The starting design is a 64-residue minibinder built from two helices, and it has no convincing resting place on its target, the bacterial hydrogenase 3 maturation endopeptidase HyCI. All the structures here are models, so every effect on binding is a prediction rather than a measurement.

The target sequence: MIDFDSLLKGKTVVVGIGNPLREDDYIGCYIAENLKDTVVSFNVEVNPEVFIDDIVNENPDTIIIFDAADFGGRPGEVRLIEEGNIDRFTLSSHTIPISFFIHLLKMKTSADIYIIGIQPESTGYREGLSGIVRKTGVDILKRIKKSIKQ

The starting binder: MTQEEFERRVERLYEQWLYARAKAYEANARGDKEAEEFWERRMEEVNEEHLALVAKYEAELAAQ

A model of the two together, with the target as the first chain:
């Protein structure tokens, strides 16, 4: 269980990576979309690198990246993923490798960077989250909103 | 290597990756599957170089 109170330190920016056309691969985008009125968030879809300057210009202390990840967990399981492992778990073939994105960010900001992966149930070519992953997304949103309100 | 040289090499690899992706999209749009596969393999090769560069740099820092 991720402790958002400990992660959300200082000025936090949320980055949601995903593909709206690939079922649960949309989960990062879903989270970012639904946080836009709560915290600075970027739904970057499959082009995170395009947003690097915008992210850096917010002068964040913390950057939290949400993406679907296949770490062999149960569908809807949430895990804080170490930077060295993220490329092994990435689902997308045409998105810049997340490790590349992180290294490009690190050249321009000293913010702490966290990667939160959500285990998909399905990633077929269809819009919409599975019921299990949607439930996880709603839980994450509630927990982040509660943490920021405090 | 210096932090500045590491960063320049990462940026050069990122530009190579972008170039390969653009060529893969162009090949896909014209239906040239062989060229698309070539450029997708190039994208993978560039990322392999990137990860090797990072591992080398981190090992140098740890050996201070």

Each step makes substitutions in the binder and compares the result with the reference, the best design so far. Residues belong to the binder unless marked as the target's.

## Step 1: Positions 50 and 51

What do His50→Phe and Leu51→Lys do for the second helix? Without a reliable pose, neither original residue has a known partner. Predicted affinity is essentially unchanged. The binder still finds no settled position, and the starting design remains the reference.

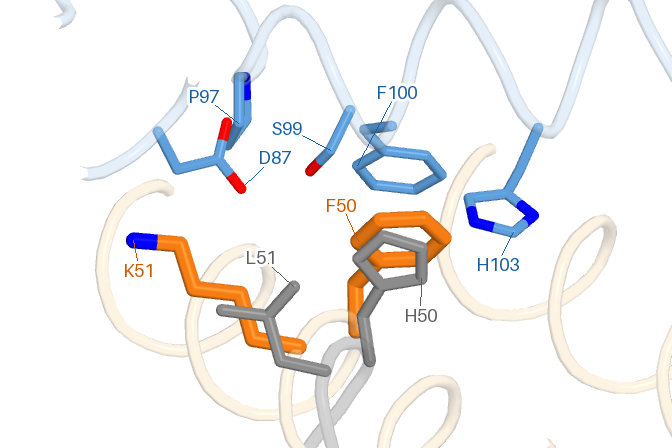
His50→Phe and Leu51→Lys near target Pro97, Ser99, Phe100 and His103, with old side chains in gray, new ones in orange and target residues in blue. The close-ups each come from a single predicted structure, whose polar contacts are dashed; the text follows the consensus of the predictions, so the two can differ.

## Step 2: Positions 6 and 25

How about Phe6→Tyr and Tyr25→Arg, in the first helix of this undocked binder? Computed binding goes up, and the pair becomes the reference. Arg25 lies against target His94 and hydrogen-bonds to its backbone and to target Asn47. Tyr6 has no consistent partner, so arginine, with its reach and several hydrogen-bond donors, is the likelier contributor, though neither is tested alone.

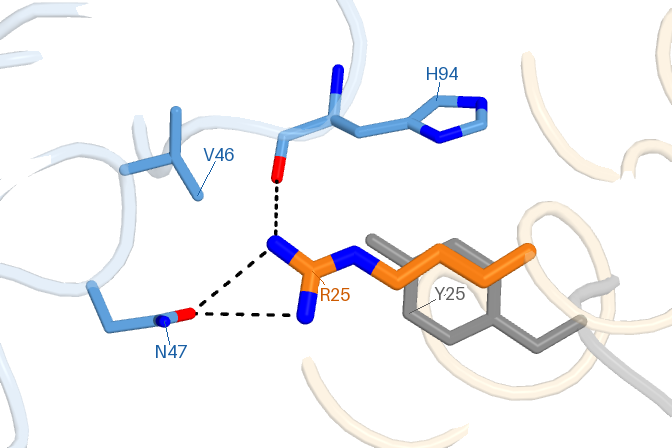
Tyr25→Arg beside target Val46, Asn47 and His94.

## Step 3: Position 14

Tyr14 rests against target Glu49, Ile96, Phe100 and Leu104, so what follows from Tyr14→Leu? Predicted affinity rises sharply, and leucine is carried forward. It keeps only target Phe100 and Leu104, while Ala24 loses touch with target His94. A compact, nonpolar side chain probably fits this hydrophobic patch better than a large ring with a hydroxyl, despite touching less.

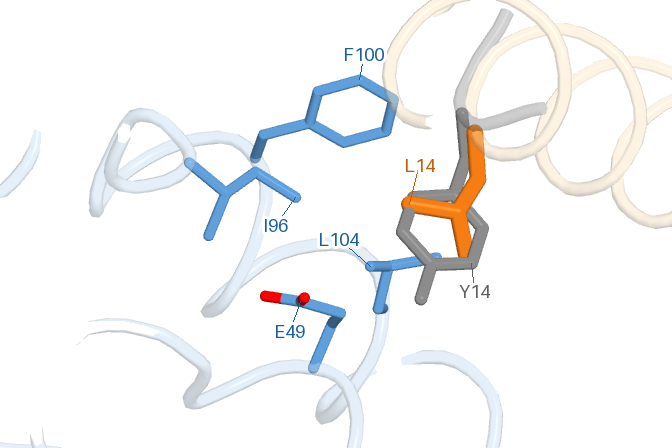
Tyr14→Leu with target Glu49, Ile96, Phe100 and Leu104.

## Step 4: Positions 13 and 17

Leu13 grazes target Phe100, while Trp17 covers that ring and target Thr95, Ile96 and Pro97. What comes of Leu13→Ile with Trp17→Phe? The pair is expected to enhance affinity and joins the reference. Ile13 now packs against target Phe100, and Phe17 keeps all of tryptophan's partners. Arg25 gains hydrogen bonds to the target backbone at Val46 and His94, as Arg21 loses its bond to the latter. Either substitution could be letting the helix sit more snugly.

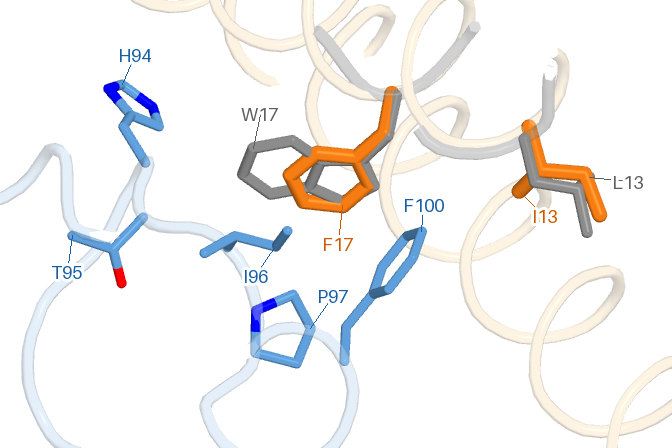
Trp17→Phe and Leu13→Ile near target Thr95, Ile96, Pro97 and Phe100.

## Step 5: Positions 24 and 28

Ala24 and Asn28 both lean on target His94. How do Ala24→Ile and Asn28→Thr fare? Computed binding goes down. Thr28 adds a hydrogen bond to that histidine, but Glu36 loses one, and Ile24 only brushes target Ser93 and His94. Two side chains that branch close to the backbone may be awkward here.

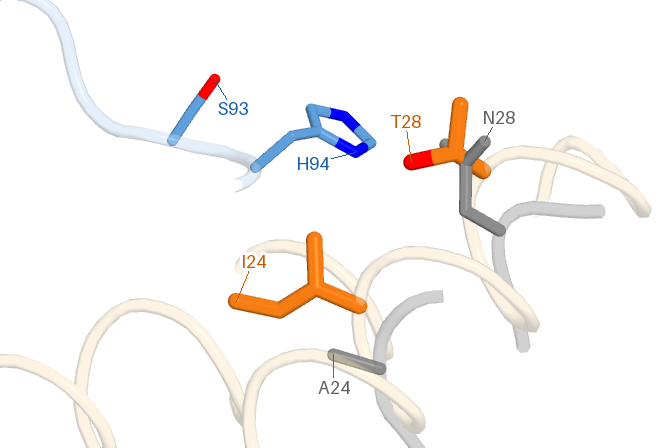
Asn28→Thr and Ala24→Ile beside target Ser93 and His94.

## Step 6: Position 18

Leu18 touches target Glu49, so what does Leu18→Val change? Predicted affinity holds about level, and the reference keeps leucine. Valine reaches the same glutamate, suggesting that the extra carbon matters little.

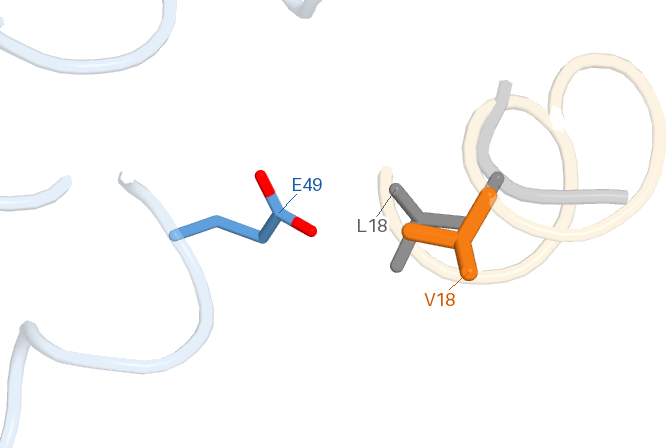
Leu18→Val next to target Glu49.

## Step 7: Positions 21 and 50

What happens with Arg21→His and His50→Phe? Arg21 forms a salt bridge with target Glu49, hydrogen-bonds to target Asn47 and lies along target His94 and Thr95. His50 packs against target Phe100 and His103, hydrogen-bonding to the latter. Predicted affinity falls. His21 retains only target Thr95, while Phe50 keeps the packing without the hydrogen bond. Arginine's lost polar contacts look like the larger cost, though the pair cannot prove it.

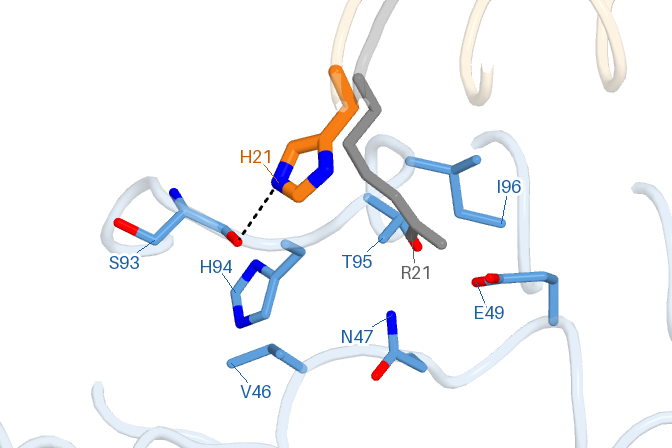
Arg21→His near target Asn47, Glu49, His94 and Thr95.

## Step 8: Positions 21 and 24

With Arg21 bonded to target Asn47 and Glu49, and Ala24 against target His94, what do Arg21→Asn and Ala24→Gln bring? They are expected to reduce affinity greatly. Asn21 touches only target Thr95, Gln24 finds no lasting partner, and Arg25 loses its bonds to target Val46 and Asn47. Short, neutral asparagine is probably a poor stand-in for arginine, though glutamine may share the blame.

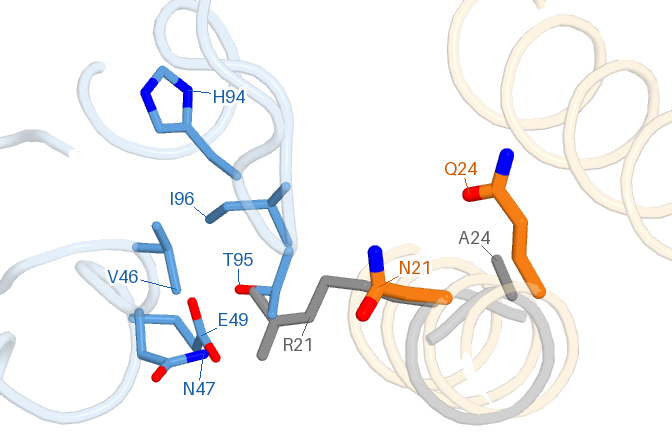
Arg21→Asn and Ala24→Gln near target Asn47, Glu49, His94 and Thr95.

## Step 9: Positions 14 and 40

Leu14 sits on target Phe100 and Leu104, and Glu40 hydrogen-bonds to target His94. What is the effect of Leu14→Trp with Glu40→Trp? Computed binding goes down steeply, and the binder no longer docks reliably. Crowding at 14 would agree with the tyrosine result, but replacing Glu40 could matter too.

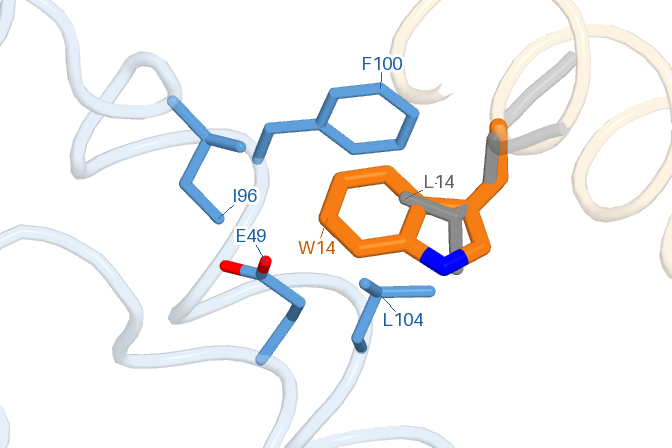
Leu14→Trp with target Glu49, Ile96, Phe100 and Leu104.

## Step 10: Positions 43 and 51

Met43 rests on target His94, and Leu51 just reaches target Ser99. Where do Met43→Val and Leu51→Ser lead? Predicted affinity falls a long way, and the pose becomes uncertain. Such modest contacts hardly explain it, although both replacements favor helices less and might unsettle the binder itself.

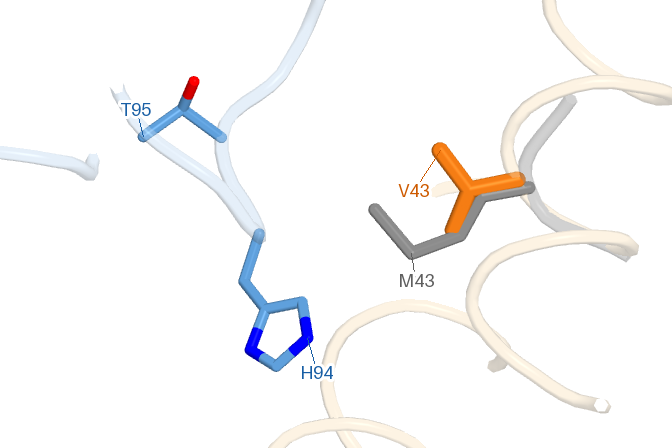
Met43→Val near target His94 and Thr95, with the variant laid onto the earlier design's pose.

## Step 11: Positions 13 and 54

How does the design take Ile13→Phe and Val54→Asn, where the old residues meet target Phe100 and His103 respectively? Computed binding goes down. Asn54 adds a hydrogen bond to target His103, but Phe13 only skims target Phe100 and Asn28 leaves target His94. The new bond may not repay the looser packing.

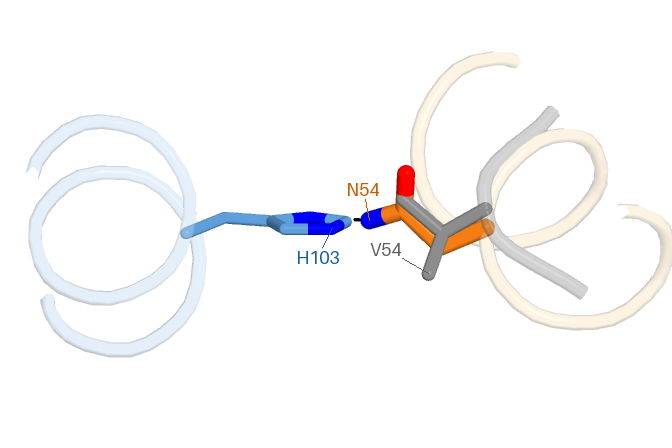
Val54→Asn beside target His103.

## Step 12: Position 50

His50 contacts target Phe100 and His103, so what does His50→Gly do? It is expected to reduce affinity substantially. Glycine scarcely reaches target Phe100, while Leu14 loses that ring and Phe17 loses target Pro97. Removing the side chain probably leaves a gap and loosens the helix.

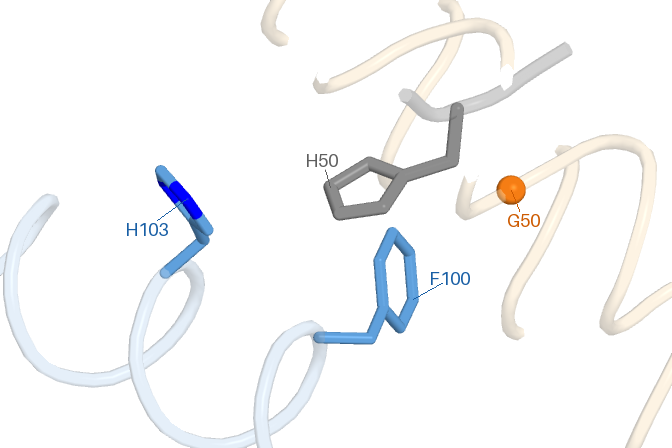
His50→Gly with target Phe100 and His103.

## Step 13: Positions 25 and 40

Arg25 hydrogen-bonds to target Val46, Asn47 and His94, and Glu40 also bonds to that histidine. What results from Arg25→His and Glu40→Ser? Predicted affinity falls sharply. Neither newcomer holds a contact, and Glu36 loses its bond to target His94. Both are probably too short to maintain this polar network.

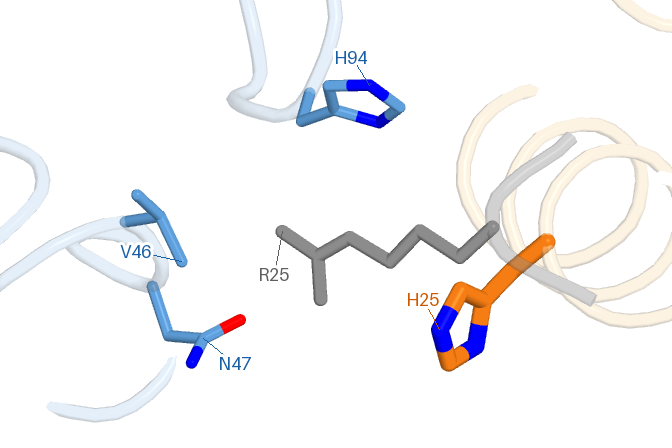
Arg25→His near target Val46, Asn47 and His94.

## Step 14: Positions 25 and 50

And Arg25→Val with His50→Pro, replacing partners of the target's loops and of its Phe100 and His103? Computed binding goes down heavily, and the pose shifts. Val25 has no steady partner, while Pro50 meets target Pro97 and Phe100. Lost hydrogen bonds and a proline inside a helix are both plausible causes.

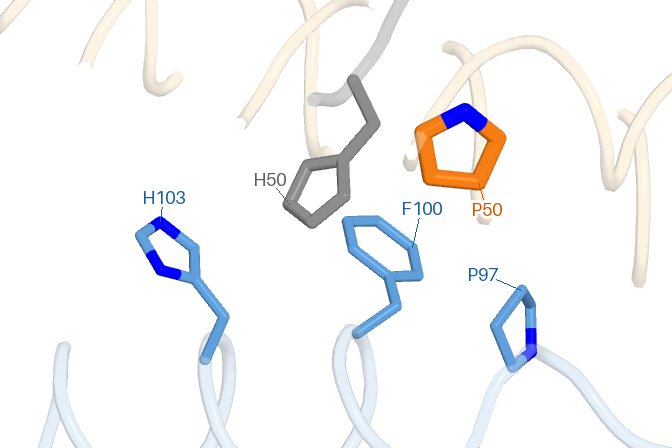
His50→Pro with target Pro97, Phe100 and His103.

## Step 15: Positions 11 and 50

Glu11 has no regular target contact, while His50 packs against target Phe100 and bonds to target His103. What do Glu11→Tyr and His50→Phe do together? Predicted affinity rises, making this the reference. Tyr11 lies on target Met107, Phe50 packs against both of histidine's partners, and Tyr6 now hydrogen-bonds to target His103. Broader aromatic cover of the target helix may explain the gain, though the credit cannot be divided.

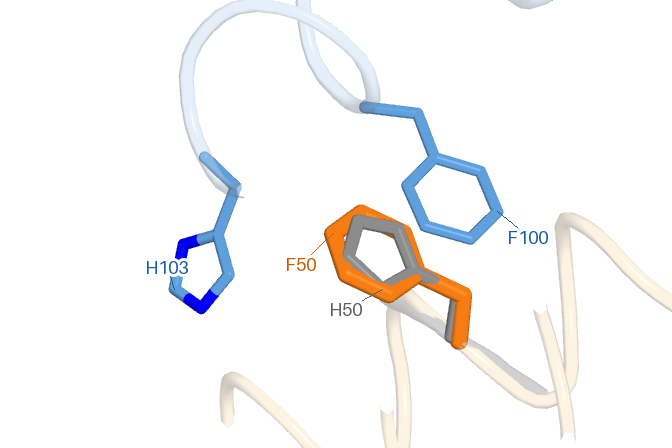
His50→Phe beside target Phe100 and His103.

## Step 16: Positions 6 and 17

Tyr6 bonds to target His103, and Phe17 covers target Thr95, Ile96 and Pro97. How do Tyr6→Trp and Phe17→Arg compare? The pair is expected to reduce affinity severely, and no dependable pose remains. A charge on that largely nonpolar surface is a likely problem, as is losing tyrosine's hydroxyl.

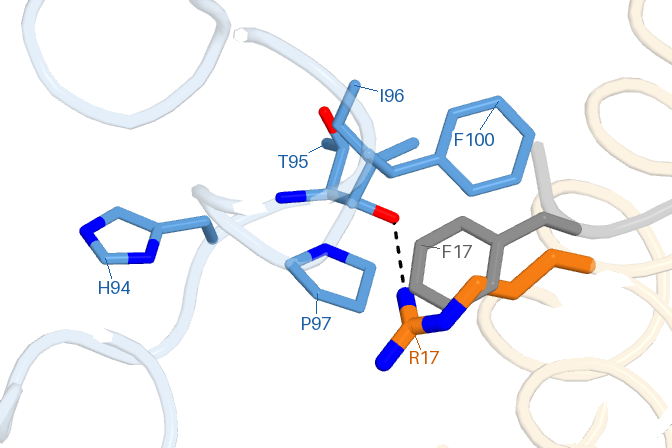
Phe17→Arg near target Thr95, Ile96, Pro97 and Phe100.

## Step 17: Position 25

What does Arg25→Leu do on its own, given arginine's bonds to target Val46, Asn47 and His94? Computed binding goes down markedly. Leucine still touches target His94, but its side chain cannot hydrogen-bond. Together with the other variants here, this suggests that packing cannot replace arginine's polar tip.

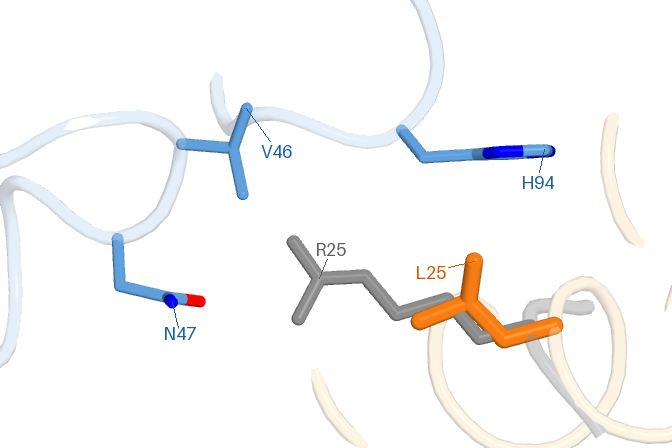
Arg25→Leu near target Val46, Asn47 and His94.

## Step 18: Position 21

Arg21 still engages target Asn47, Glu49 and His94, so what about Arg21→His alone? Predicted affinity falls steeply. His21 reaches only target Thr95, and Arg25 loses its bond to target Val46. Histidine, shorter and mostly uncharged, apparently cannot supply the salt bridge or support the neighboring contacts.

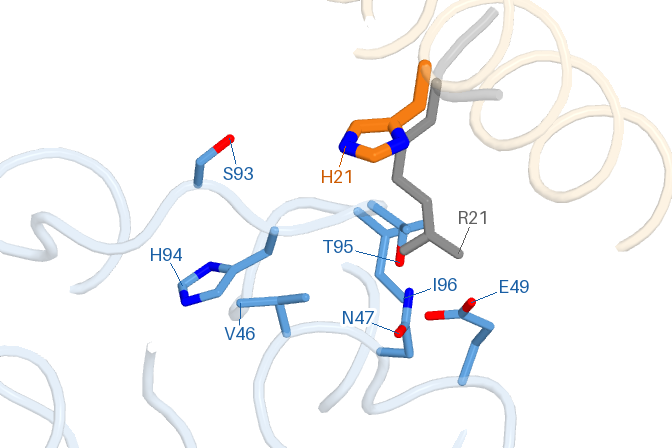
Arg21→His with target Asn47, Glu49, His94 and Thr95.

## Step 19: Positions 13 and 14

Ile13 and Leu14 share target Phe100, and Leu14 also meets target Leu104. What follows from Ile13→Met and Leu14→Met? Computed binding goes down. Met14 keeps both partners and Tyr11 gains target Leu104, but Met13 makes only glancing contact with target Phe100. Flexible chains may fit this patch less firmly than branched ones.

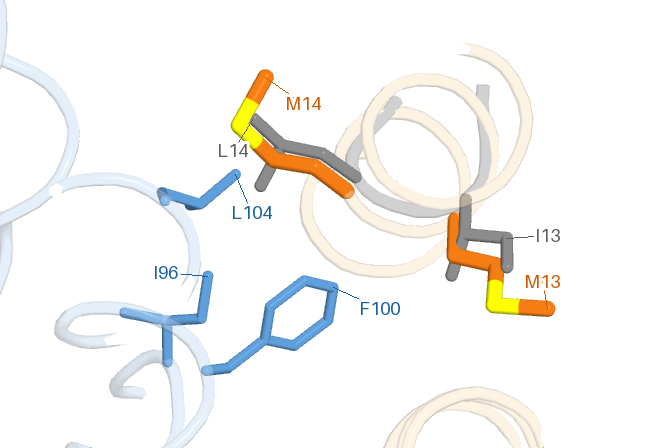
Leu14→Met and Ile13→Met near target Ile96, Phe100 and Leu104.

## What this target wants

The best design comes from step 15 and carries Phe6→Tyr, Glu11→Tyr, Leu13→Ile, Tyr14→Leu, Trp17→Phe, Tyr25→Arg and His50→Phe. Its modeled interface is well defined, and its predicted affinity is far above that of the start.

Its sequence: MTQEEYERRVYRILEQFLYARAKAREANARGDKEAEEFWERRMEEVNEEFLALVAKYEAELAAQ

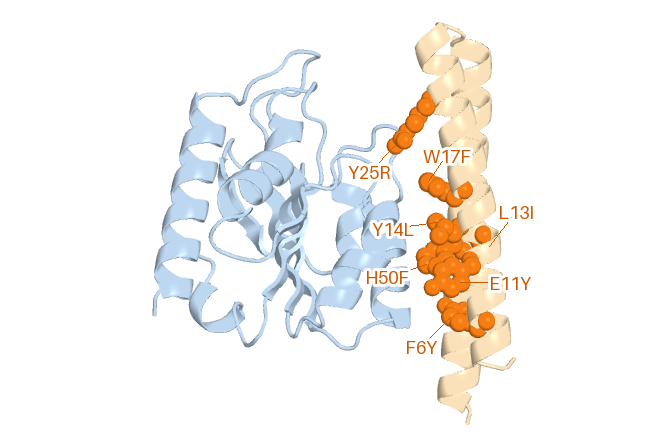
The whole final complex, with the target in pale blue, the binder in pale orange and side chains that differ from the start as orange spheres.

At the target's loops, the predictions favor two arginines. Arg21 pairs with target Glu49, Arg25 reaches the backbone of target Val46 and His94, and both bond to target Asn47. Ala24, Asn28, Glu36, Glu40 and Met43 surround target His94, with the glutamates supplying hydrogen bonds.

Along the target's helix and the loop just before it, they favor well-fitted nonpolar and aromatic side chains. Leu14 on target Phe100 and Leu104 has the clearest support. Ile13 on target Phe100, Phe17 over target Thr95 to Pro97, Phe50 and Tyr6 at target His103, and Tyr11 on target Met107 all arrived in pairs, so their individual worth is less certain. Position 18 accepts leucine or valine.

The predictions argue against shortening either arginine, putting tyrosine at 14 or glycine at 50. Paired substitutions also cast doubt on tryptophan at 14, a charge at 17, larger residues at 24 and proline at 50.